Target, a monooxygenase: MSKKILQINFKFKVPRTDYEKATFDQFAKPIANVKGLLWKVWIINEEKKEAGGIYLFNDESSLKAYIEGNIVAEVMKHPALSDIDAKIFDVMDKHSNVTHGPIG

Starting minibinder: SKEEREKRVEKNAKKLLKKVEKMMKDHPKSEYYEALKQLERLLKKILKGIDEDSYANLVLIRHRYDYYKKKILS

Backbone model:
Amino acid sequence: MSKKILQINFKFKVPRTDYEKATFDQFAKPIANVKGLLWKVWIINEEKKEAGGIYLFNDESSLKAYIEGNIVAEVMKHPALSDIDAKIFDVMDKHSNVTHGPIG
Amino acid sequence: SKEEREKRVEKNAKKLLKKVEKMMKDHPKSEYYEALKQLERLLKKILKGIDEDSYANLVLIRHRYDYYKKKILS
Repeated sequence: MSKKILQINFKFKVPRTDYEKATFDQFAKPIANVKGLLWKVWIINEEKKEAGGIYLFNDESSLKAYIEGNIVAEVMKHPALSDIDAKIFDVMDKHSNVTHGPIG
Repeated sequence: SKEEREKRVEKNAKKLLKKVEKMMKDHPKSEYYEALKQLERLLKKILKGIDEDSYANLVLIRHRYDYYKKKILS
């Protein structure tokens, strides 16, 4: 059972404040309850109009269930998002622990 | 295995590409035509080089396709 990082990035075509308002109740609160998700760090570069998240999942099956699930499906409907990209990483446990990575 | 996973992704990406192209052909005046064209480009990019991220990106494309299909056919 190895932990997985999911990184999703995209461009957003609305002001940062609208993006923050639209995502808090609709996505941040429900994402907090995703099974197998240990944490998500929400990331944004306002100057580049890029946003996304870095997620730590307990295992690959939890990650797959999340990206195949209804929350992500709802995100993908949003017309203000473009250039959506996903990357998946294994966690390098030894290196992460030495540098105090929050891997559980 | 890695080879089995990549073959499955390749098969599914090809199937979805055919569906996207058929939807474009059948609905050339749709307000979603350009969105479908972007999905076509993304799928062709995946098929040029299957890698470890292709599965996740294919799932994201599939979600968008399912939504556009629903909007076009409703």

All structures and outcomes here are computed predictions, and none has been tested experimentally.

## Trial 1: D53I

If you make D53I in this binder, predicted binding goes down. D53, on the binder's third helix, rests against target K87 and hydrogen bonds to the backbone of target I88. Isoleucine has no polar group to offer this strand and loses steady contact, which new contacts nearby apparently cannot offset. The starting design remains the current lead.

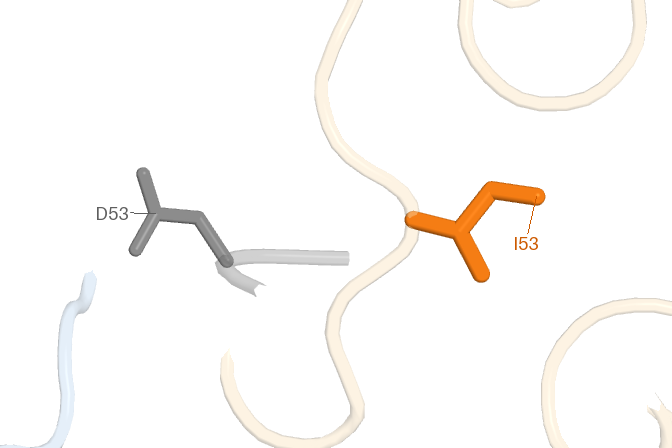
D53I, with the old binder overlaid on the new pose, the old side chain gray and the new one orange; target residues, blue in the close-ups, are too distant to appear. Dashes in these pictures mark polar contacts in a single prediction; the description keeps to bonds found in a majority of the models.

## Trial 2: H63F

H63F is likely a setback. Both rings lie against target E68, V72, A73 and M76, but only histidine can hydrogen bond to the backbone of target I67. Losing that bond, along with some packing by binder Y55 and A56, probably explains the drop. H63 stays.

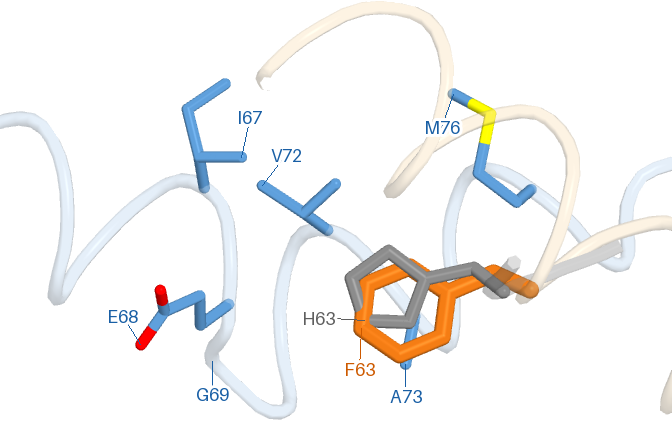
H63F beside target I67, E68, V72, A73 and M76.

## Trial 3: Q38D

The Q38D variant is a keeper, predicted to bind better. Q38, on the binder's second helix, has no steady target contact. Aspartate meets target loop residue S82 and hydrogen bonds to the backbone of target D83, while binder R41 gains a salt bridge with D83. These gains may outweigh having like charges close together. This becomes the current lead.

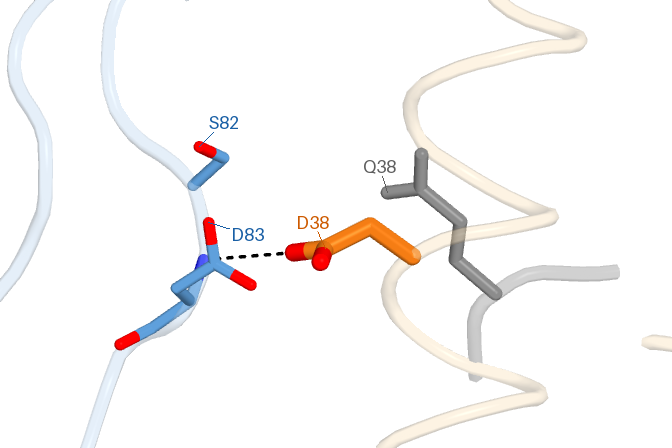
Q38D beside target S82 and D83.

## Trial 4: R64N

The R64N variant is modelled to bind less tightly than the current lead. Binder R64 lies along target M76, L81 and I84 and hydrogen bonds to the backbones of M76 and L81. Asparagine keeps only the M76 packing, presumably because it is too short to reach the loop. R64 stays.

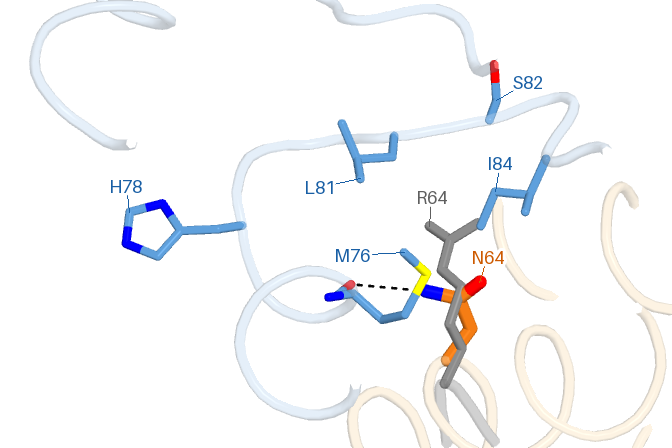
R64N with target M76, L81 and I84.

## Trial 5: D38L

Given D38L, the variant is expected to roughly equal the current lead in binding. Leucine gives up the contacts with target S82 and D83, and the salt bridge from binder R41 disappears. Relief of charge repulsion or renewed packing of binder A56 against target I88 may compensate, but the loop contacts look dispensable. D38 stays.

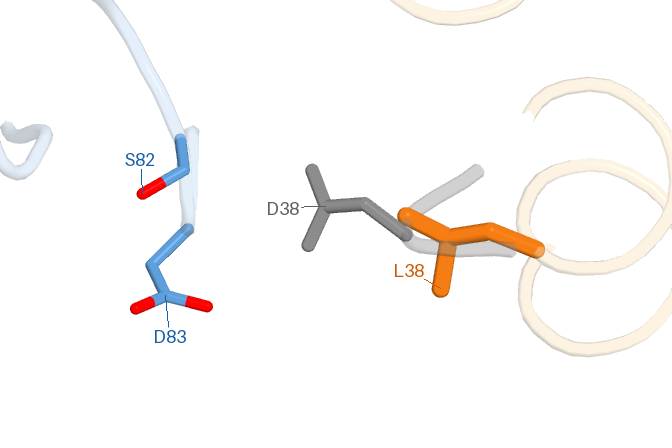
D38L near target S82 and D83.

## Trial 6: A56V

If you make A56V, predicted binding stays put. Alanine, on the binder's third helix, only grazes target I67, A86 and I88. Valine sits against both isoleucines, a reasonable hydrophobic match that seems to add too little to matter. The current lead is unchanged.

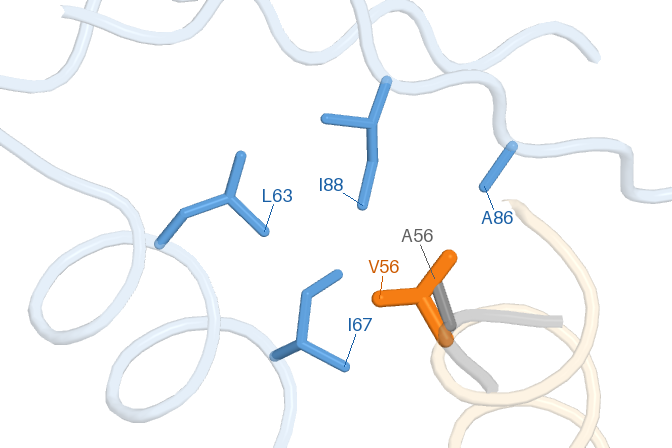
A56V among target L63, I67, A86 and I88.

## Trial 7: L60E

L60E is likely a major setback. Binder L60 nestles against target I67 and M76. With glutamate, the complex cannot be modelled reliably, so the new contacts are unknown. The cost of burying a charge against these nonpolar side chains is a plausible cause. L60 stays.

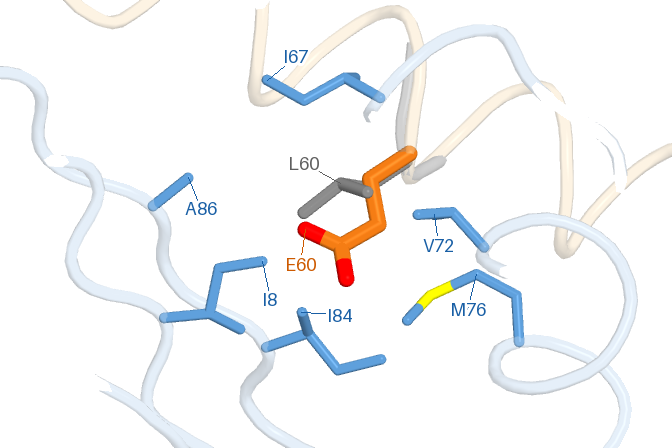
L60E overlaid on the earlier design's pose, with target I67, V72, M76 and I84.

## Trial 8: D53N

The D53N variant shows no gain and no loss in predicted binding. Asparagine keeps both the packing against target K87 and the hydrogen bond to the target I88 backbone. Together with D53I, this suggests that hydrogen bonding matters more here than negative charge. The current lead keeps D53.

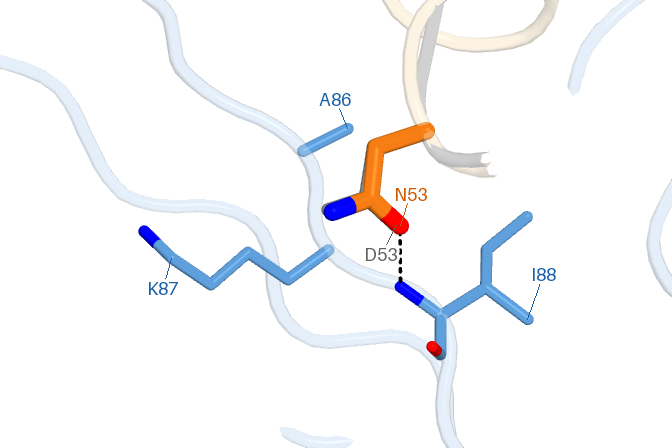
D53N beside target A86, K87 and I88.

## Trial 9: V59H

The V59H variant is modelled to bind far less tightly than the current lead. Histidine touches target I67 and E68 just as valine does, although binder H63 loses contact with target V72. The larger, more polar ring may crowd its neighbors, but the contacts hardly explain so large a drop. V59 stays.

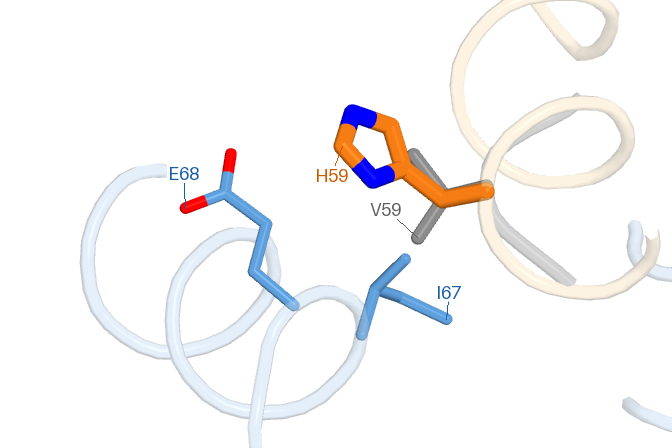
V59H against target I67 and E68.

## Trial 10: Y55L

Given Y55L, the variant is expected to fall short of the current lead in binding. Binder Y55 leans on target K64 and hydrogen bonds to target E68. Leucine, shorter and lacking a hydroxyl, holds neither contact, which probably accounts for the loss. Y55 stays.

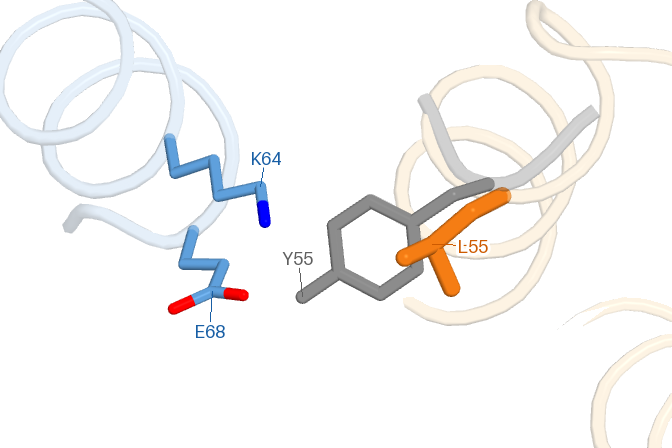
Y55L near target K64 and E68.

## Trial 11: R41E and Y55H

If you make R41E and Y55H together, predicted binding goes down. Glutamate cannot keep the salt bridge to target D83, though binder L42 now touches that residue. Histidine only brushes target E68, losing tyrosine's hydrogen bond and its packing against target K64. Either substitution could be responsible, and neither is kept.

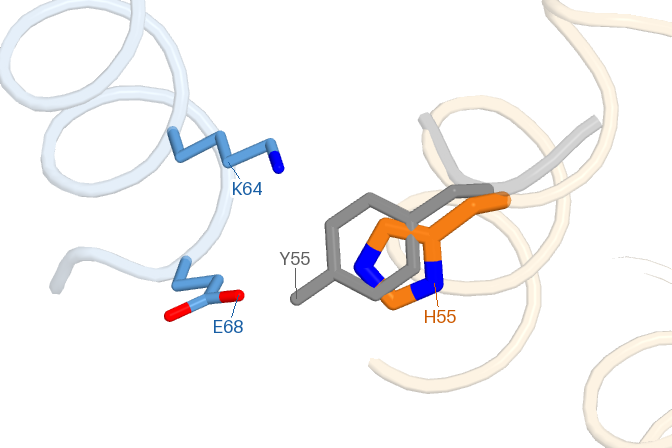
Y55H near target K64 and E68.

## Trial 12: D53N and A56L

Combining D53N and A56L is likely an improvement. Asparagine preserves the contacts with target K87 and I88. Leucine fits against target I67 and I88 and also reaches target L63, which valine does not. Since D53N alone is neutral, the gain probably comes from leucine filling this hydrophobic patch. Both substitutions enter the current lead.

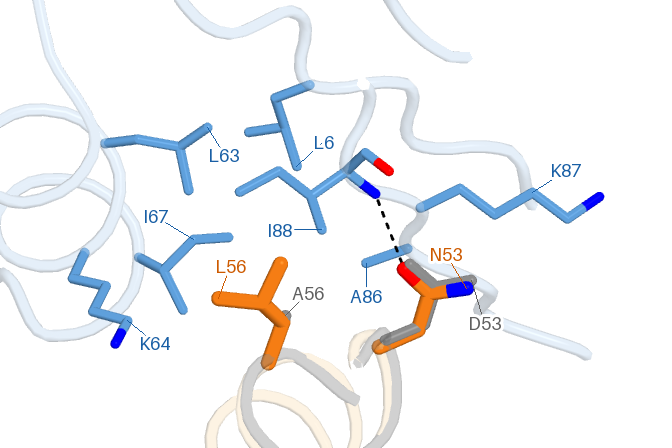
D53N and A56L with target L63, I67, K87 and I88.

## Trial 13: L60Q and R64E

The variant with L60Q and R64E is one to drop, predicted to bind far worse. In the current lead, binder L60 contacts target I67, M76 and I84, while binder R64 hydrogen bonds to the backbones of target M76, H78 and L81. Glutamine is less hydrophobic than leucine, and glutamate cannot replace arginine as a hydrogen bond donor. No trustworthy complex emerges, and the two effects cannot be separated.

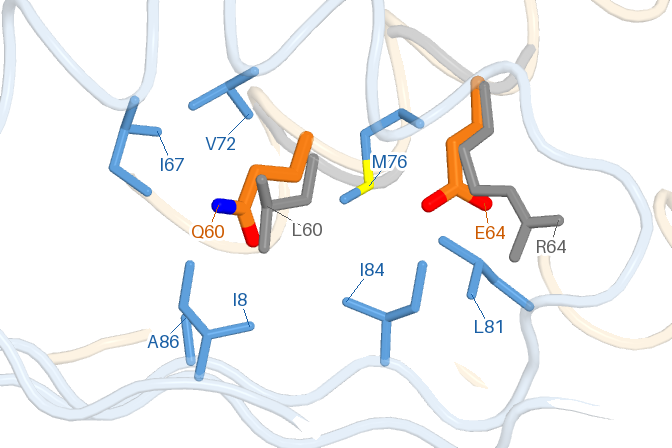
L60Q and R64E overlaid on the earlier design's pose, with target I67, M76, L81 and I84.

## Trial 14: N57W

The N57W variant is modelled to bind far less tightly than the current lead. Tryptophan retains a hydrogen bond to the target A86 backbone, but its packing moves from A86 to target D85, and binder D38 loses its hold on the target loop. The bulky ring may shift the binder, though the contacts do not fully explain the loss. N57 stays.

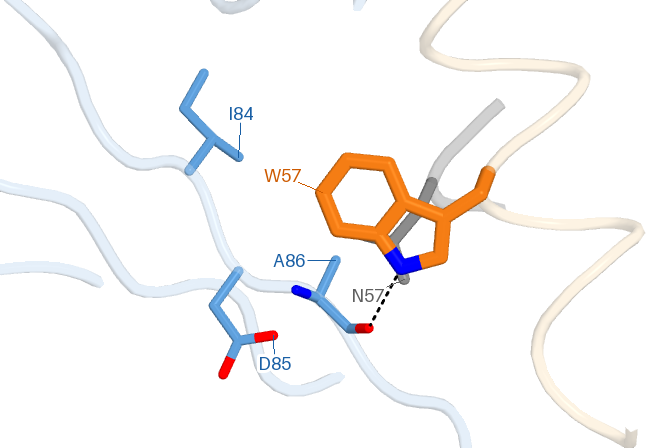
N57W beside target I84, D85 and A86.

## Trial 15: N57V and R64L

Given N57V and R64L, the variant is expected to bind less well than the current lead. Valine touches target D85 and A86, and leucine touches target M76 and I84, but the hydrogen bonds to the target backbone vanish at both positions. Nonpolar contact seems a poor replacement, although each substitution's share is unknown. Neither is kept.

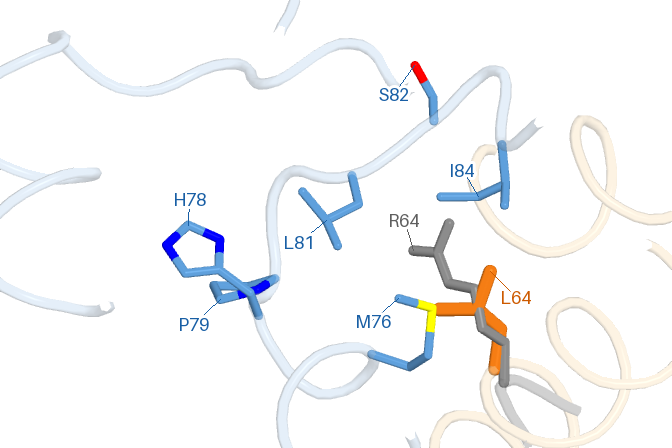
R64L with target M76, H78, L81 and I84.

## Trial 16: E6R and D38N

If you make E6R and D38N, predicted binding stays about the same. Position 6, on the binder's first helix, has no steady target contact before or after. N38 loses the packing against target S82 but removes the like-charge pairing, and hydrogen bonds to both the backbone and side chain of target D83. These changes may cancel out. The current lead stands.

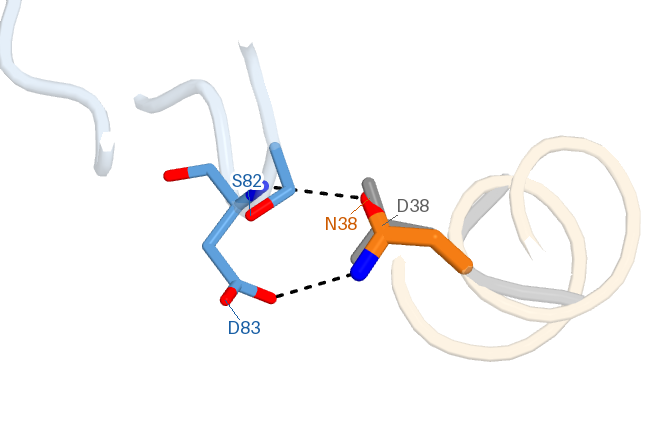
D38N beside target S82 and D83.

## Trial 17: Y68L

Y68L is likely an improvement. Tyrosine, late in the binder's third helix, only skims target M76 and H78, and leucine makes no steady target contact. Binder R64 loses packing against target M76 and I84 but keeps its hydrogen bonds. The contacts do not explain the gain. Y68L joins the current lead.

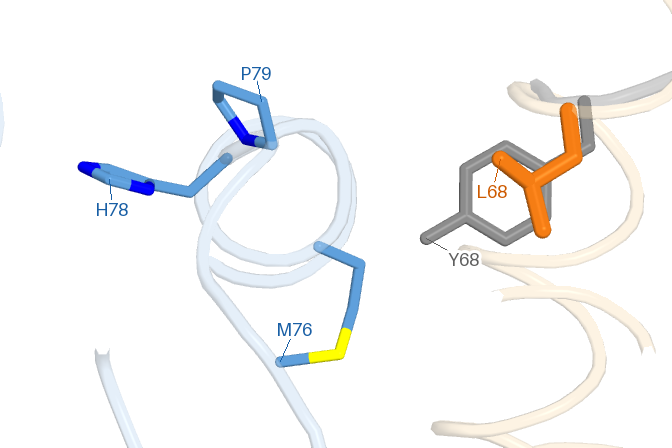
Y68L near target M76, H78 and P79.

## The resulting design

The best design overall carries Q38D, D53N, A56L and Y68L. It is predicted to bind far better than the starting design, with a confidently modelled interface.

Final sequence: SKEEREKRVEKNAKKLLKKVEKMMKDHPKSEYYEALKDLERLLKKILKGIDENSYLNLVLIRHRYDYLKKKILS

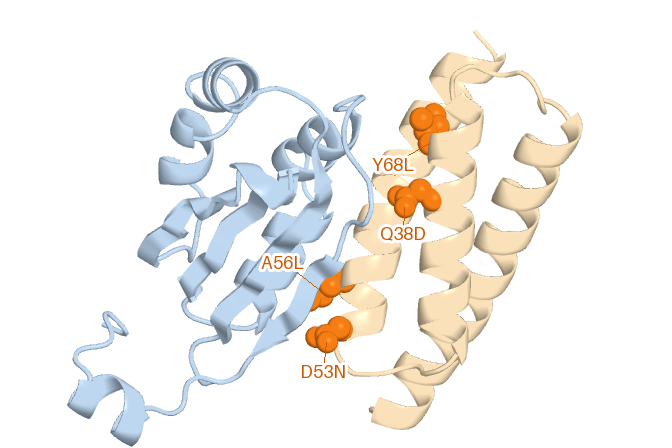
The whole final complex, with the target pale blue, the binder pale orange and the side chains that differ from the start as orange spheres.

## What this target wants

The predictions favor a binder whose third helix presents a nonpolar core to target L63, I67, M76, I84 and I88. Leucine suits binder positions 56 and 60, and compact valine suits 59. Glutamate at 60 and histidine at 59 are especially costly.

Around that core, they favor side chains that hydrogen bond to the target backbone: aspartate or asparagine at binder position 53 for target I88, asparagine at 57 for A86, histidine at 63 for I67, and arginine at 64 for M76, H78 and L81. Tyrosine at 55 adds a bond to the side chain of target E68. Avoid trading these for purely nonpolar residues, shortening 64 or placing tryptophan at 57.

The edges appear less demanding. Near target D83, aspartate at binder position 38 is preferred to glutamine, but leucine does about as well, even without the R41 salt bridge. At 68, the predictions favor leucine over tyrosine for reasons the interface does not reveal.